Researcher: How does the starting nanobody sit on its target, a DUF4367 domain-containing protein from Paenibacillus?

Target: MIKKLIVTGTVLTACIAAGIYYPFLGQSDKILKPVIPNMASYPYVEMEDLVGRADVVAHGIVKKRGKTQIVKIPVSTEIDVTKENEGKFLESVETPVTIEVMDTIKDKEKKKTIIYWEEGGELSDRIVEPDGGFPQEGDEVVIFLNQSGHSWGAQGVLKVNDNQVDVLENKQIRKYNLEDFDTKLKNLVANNK

Starting binder: QVQLQESGGGLVQPGGSLRLSCAASGDFSKVRAVGWYRQAPGHQRELVAVKIGFGRIHYTESVKGRFTISRDNARKMVYLQMNSLKPEDTAVYYCNANLPGDPDDYADSEDYWGQGTQVTVSS

Modeller: All structures and outcomes here are predictions, with no binding measured. Numbering is sequential along each chain, without an antibody scheme. The binder's framework lies along a target strand, where its L47 pairs backbones with target V75. In CDR2, F54 nestles among target R53, A54, L145 and W152. CDR3 covers target P96 and W117, while binder R32, R56 and D104 form salt bridges to target E94, E119 and K64, respectively.

Researcher: Does G101D, in CDR3, strengthen binding?

Modeller: No, predicted binding gets much weaker. G101 hydrogen-bonds through its backbone to target Q69, and with aspartate no reliable pose emerges. The loop may need glycine's small size or backbone freedom.

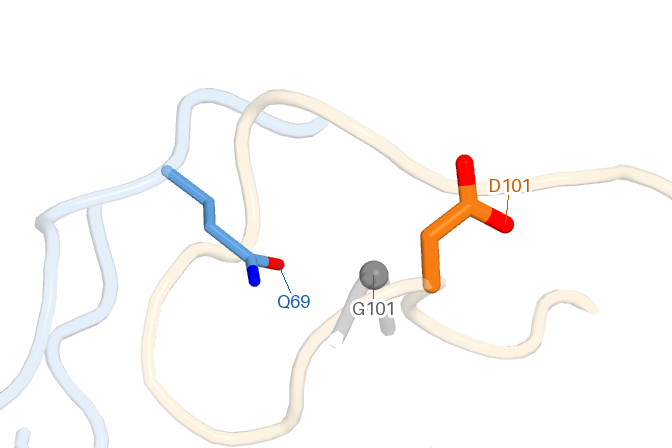
G101D overlaid on the baseline pose near target Q69, with the old side chain gray, the new one orange and target residues blue. Throughout, dashed lines are the polar contacts of just the one model drawn; some don't hold up in repeat predictions, and the text doesn't count them.

Researcher: Does A107T, also in CDR3, make a better binder?

Modeller: No, it is predicted to be no different. Both residues only graze target Q69. Some framework hydrogen bonds to target P74 and V75 disappear, without apparent cost.

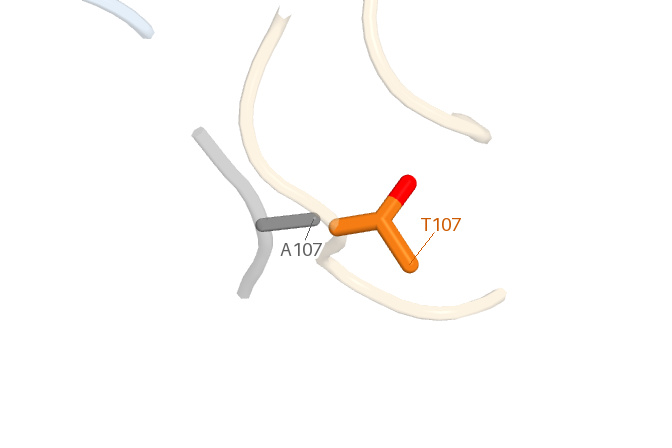
A107T, with no target residue close enough to draw.

Researcher: Compared with the baseline, does R32H in CDR1 improve binding?

Modeller: No, predicted binding is on a par. Arginine bridges to target E94, hydrogen-bonds to Q69 and rests against V71. Histidine instead hydrogen-bonds to E94 and W117 and lies against W117 and H150, apparently an even trade.

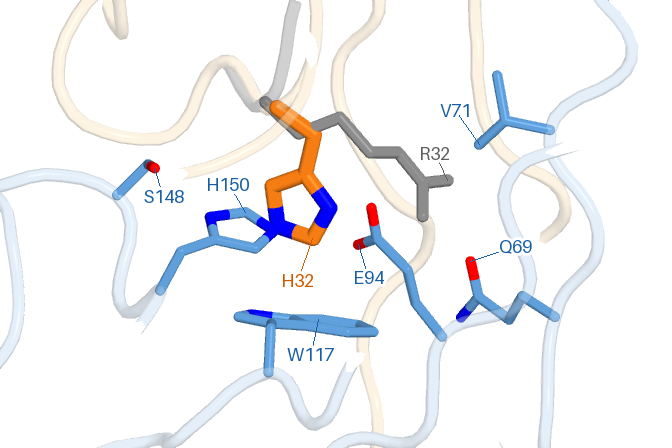
R32H among target Q69, V71, E94, W117 and H150.

Researcher: Which way does D104P, in CDR3, move binding?

Modeller: Sharply downward in the prediction, which finds no trustworthy pose. Proline cannot replace the aspartate's salt bridge to target K64, and it also constrains the backbone. Either could be responsible.

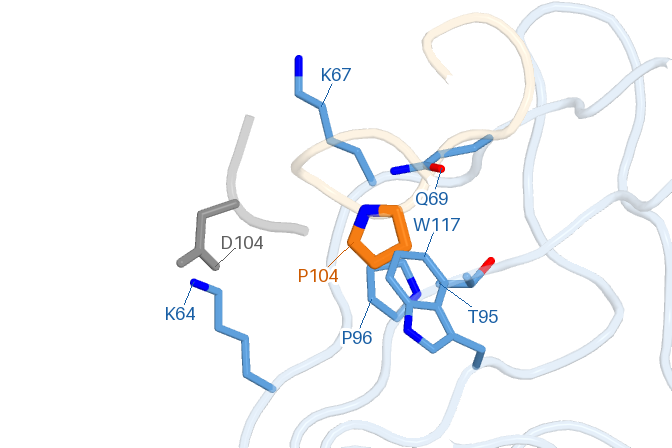
D104P overlaid on the baseline pose near target K64, K67, Q69 and W117.

Researcher: Does G101E strengthen binding?

Modeller: No, modelled binding is far weaker. The pose again becomes uncertain, so glycine's backbone bond to target Q69 has no clear successor. A longer acid seems no easier to accommodate.

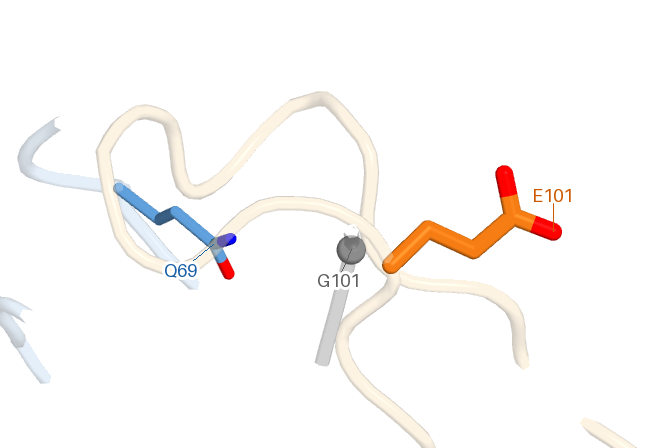
G101E overlaid on the baseline pose beside target Q69.

Researcher: Does P103Y, in CDR3, make a better binder?

Modeller: No, a worse one by prediction. Proline sits against target P96 and W117, whereas tyrosine contacts I115 and W117. Binder R56 also loses its bridge to target E119. Proline's compact, rigid ring may help seat the loop.

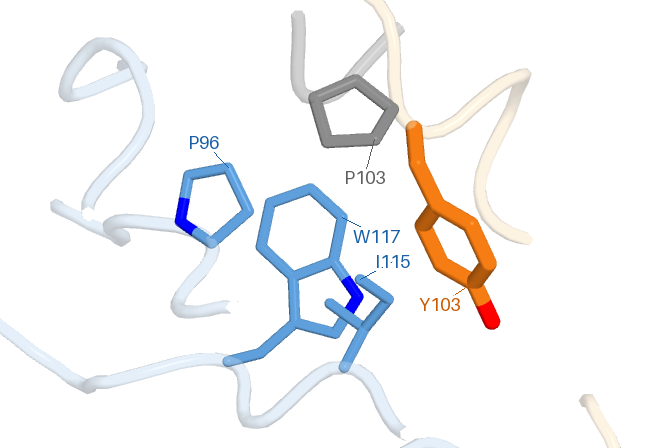
P103Y beside target P96, I115 and W117.

Researcher: Does P100N, in CDR3, improve on the baseline?

Modeller: Yes, predicted binding improves. Asparagine keeps proline's contact with target W117 and adds a hydrogen bond to the backbone of target S148, a plausible source of the gain. Binder D102 now bonds to target Q69 in place of G101 and R32, and P103 reaches target I115. This design becomes the baseline.

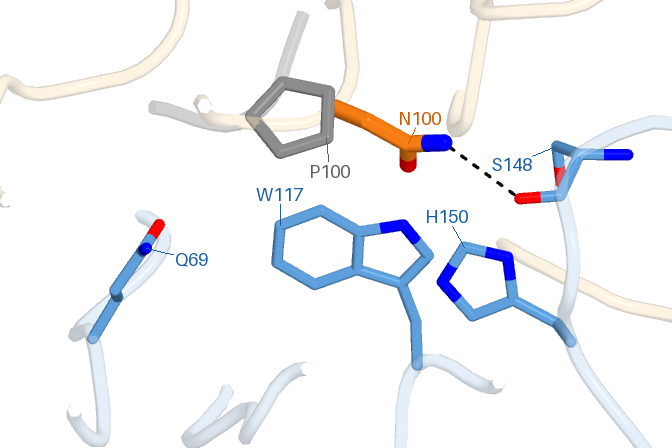
P100N near target Q69, W117, S148 and H150.

Researcher: In which direction does D108E, in CDR3, take binding?

Modeller: Strongly upward, as computed. Neither acid holds a lasting target contact, so no direct interaction explains it. Elsewhere, binder Y37 and D111 settle against target P74, and N98 replaces I52 against target I73. The loop may be seating itself better along that strand. D108E is carried forward.

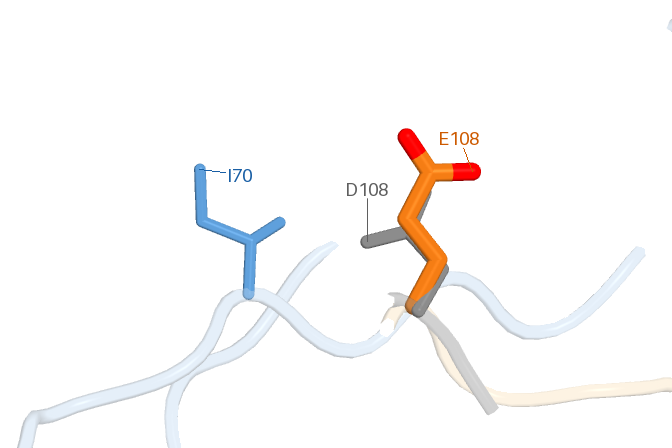
D108E near target I70.

Researcher: Does R56F, in CDR2, strengthen binding?

Modeller: No, it is predicted to weaken it. Arginine lies against target A40 and Y42, hydrogen-bonds to Y42 and bridges to E119. Phenylalanine contacts A40 and S92 but offers neither charge nor a side-chain donor. That probably outweighs a new backbone bond between binder G55 and target S41.

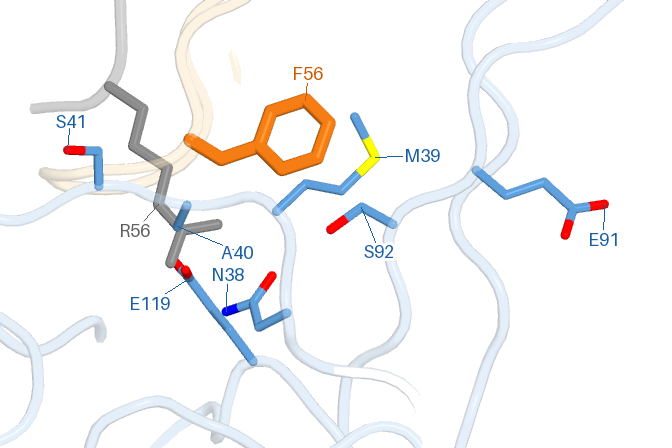
R56F near target A40, S41, S92 and E119.

Researcher: Is the design with Y106N, in CDR3, a better binder?

Modeller: No, the prediction is about the same. Tyrosine rests on target Q69, while asparagine merely brushes K67, T68 and Q69. The ring seems to contribute little.

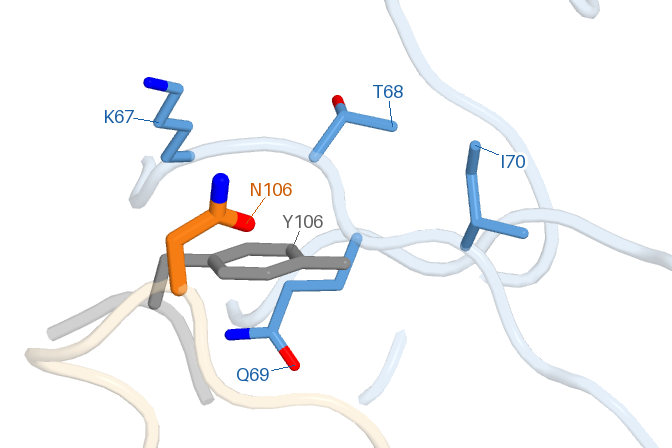
Y106N beside target K67, T68, Q69 and I70.

Researcher: Against the baseline, does A107S improve binding?

Modeller: No, modelled binding declines. Serine, like alanine, hardly reaches target Q69. Binder D111 leaves target P74, and Q39 takes over from Q44 in bonding to target E78. Since threonine is tolerated in the starting design, the contacts offer no clear explanation.

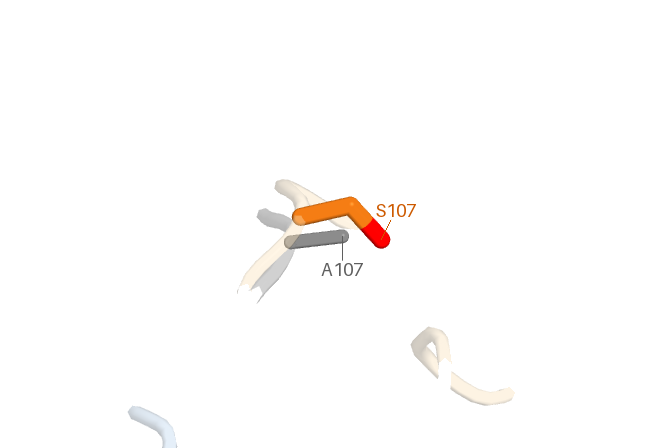
A107S, with no target residue within drawing range.

Researcher: Which way does binding go with G55D, in CDR2?

Modeller: Upward, according to the prediction. Glycine only skims target Y42 and W152. Aspartate forms a salt bridge with R53 on a target helix, and neighbouring binder R56 gains contact with target W152. Pairing with that positive charge likely explains the improvement, and the mutation joins the baseline.

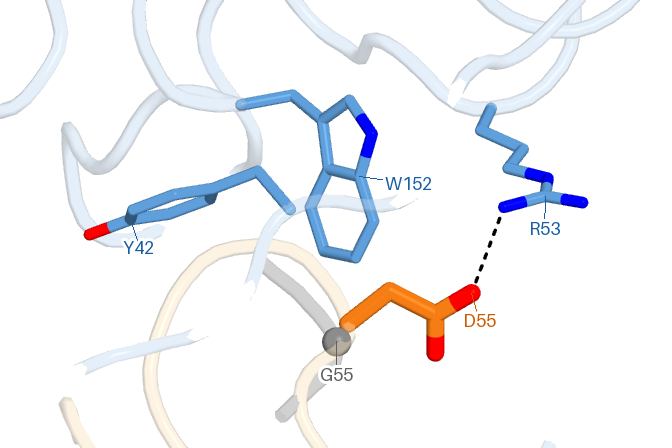
G55D near target Y42, R53 and W152.

Researcher: Does N98H, in CDR3, strengthen binding?

Modeller: No, computed binding gets weaker. Both residues touch target I73, but only asparagine hydrogen-bonds to the backbone of target K72. The bulkier ring may be unable to match that geometry. Framework contacts with target P74 and I79 also go.

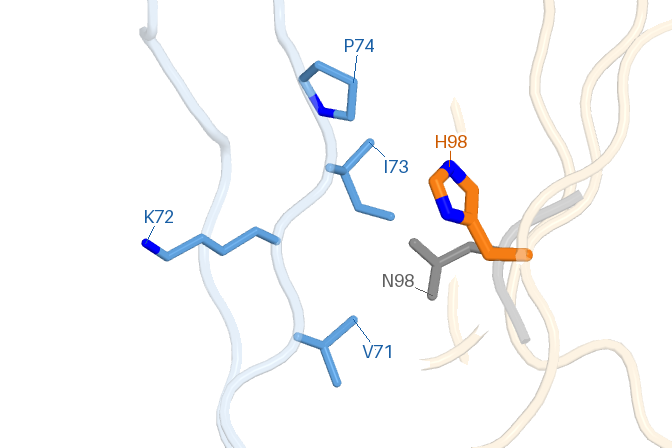
N98H beside target V71, K72, I73 and P74.

Researcher: Does F54W, in CDR2, make a better binder?

Modeller: No, a much worse one is predicted. Tryptophan keeps most of phenylalanine's surroundings, exchanging target H150 for Y42. Farther away, binder R32, Y37 and R45 lose contacts with target H150, P74 and I79, respectively. Perhaps the larger ring fits this pocket only at the expense of the rest of the interface.

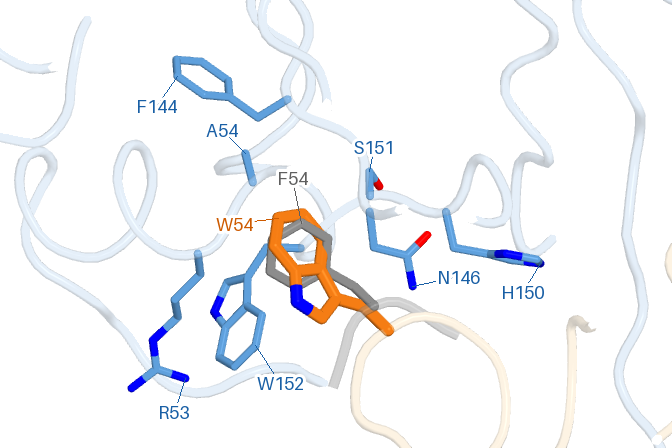
F54W among target R53, A54, N146, H150 and W152.

Researcher: Does the P103E design bind better than the baseline?

Modeller: No, predicted binding declines steeply. Proline lies against target I115 and W117, while glutamate touches P96 and I115, leaving W117, and the pose shifts. Charge probably suits this nonpolar patch poorly, and the tyrosine result suggests that proline's shape matters too.

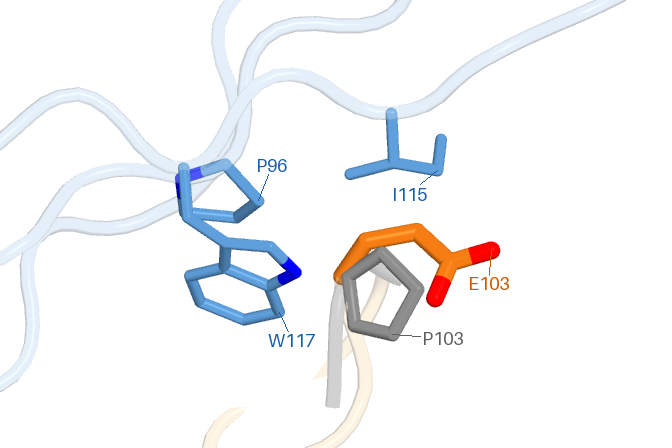
P103E beside target P96, I115 and W117.

Researcher: In which direction does G101P change binding?

Modeller: Far downward, as modelled. In this baseline glycine only brushes target Q69 and W117. Proline makes no stable contact, and the binder moves. With both acids also faring badly, glycine's role is probably to permit the loop's shape.

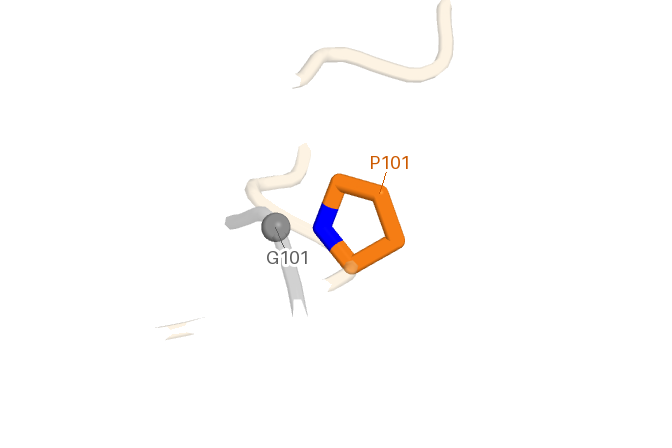
G101P with the old binder overlaid on the new pose and no target residue close enough to draw.

Researcher: Does D102F, in CDR3, strengthen binding?

Modeller: No, binding is predicted to be far weaker, with no dependable pose. D102 bonds to target Q69 through its backbone, so the contacts do not directly explain the side chain's importance. A large nonpolar ring may disrupt the turn.

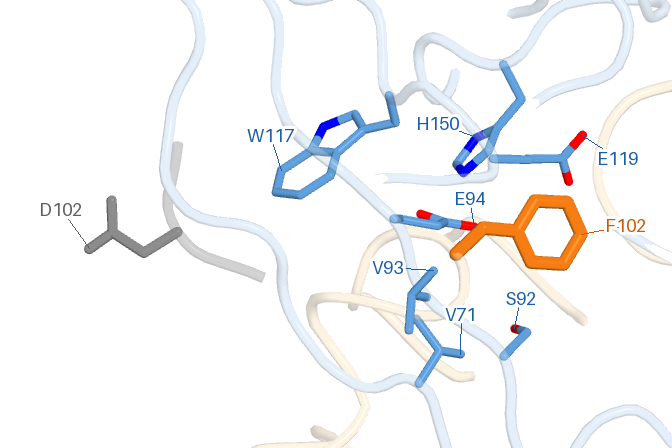
D102F overlaid on the baseline pose near target V71, E94, W117, E119 and H150.

Researcher: Which design comes out best overall?

Modeller: G55D/P100N/D108E, which has a confidently modelled interface and is predicted to bind far better than the start.

Final binder: QVQLQESGGGLVQPGGSLRLSCAASGDFSKVRAVGWYRQAPGHQRELVAVKIGFDRIHYTESVKGRFTISRDNARKMVYLQMNSLKPEDTAVYYCNANLNGDPDDYAESEDYWGQGTQVTVSS

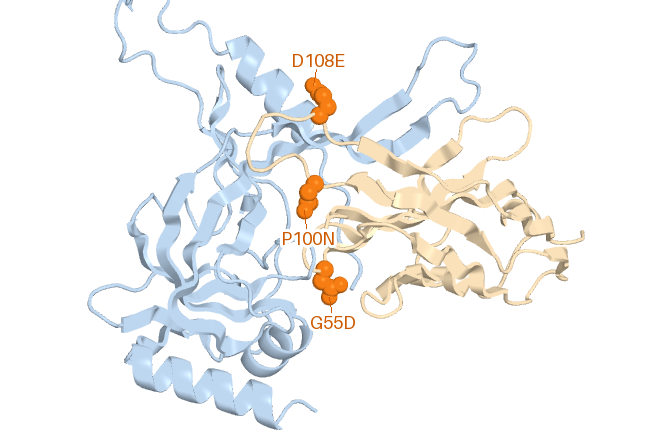
The final complex, with the target pale blue, the binder pale orange and the G55D/P100N/D108E side chains as orange spheres.

Researcher: What does this target want from a binder?

Modeller: The predictions favor phenylalanine at binder position 54, filling the pocket by target L145 and W152, followed by an acid at 55 for target R53 and arginine at 56 for target E119. Along the target strand from K72 to T77, they favor backbone pairing by framework R45 and L47, with N98 bonding to K72 and Y37 covering P74.

In CDR3, they favor asparagine at 100 to reach target S148, glycine at 101, aspartate at 102, proline at 103 against target I115 and W117, and aspartate at 104 for target K64. Glutamate at 108 appears to help indirectly. Binder positions 32 and 106 tolerate the substitutions tried, while 107 gives mixed results. The changes to avoid are larger rings at 54, histidine at 98, loss of the charge at 56, and disturbance of the turn from 101 to 104, where every mutation tried lowers predicted binding.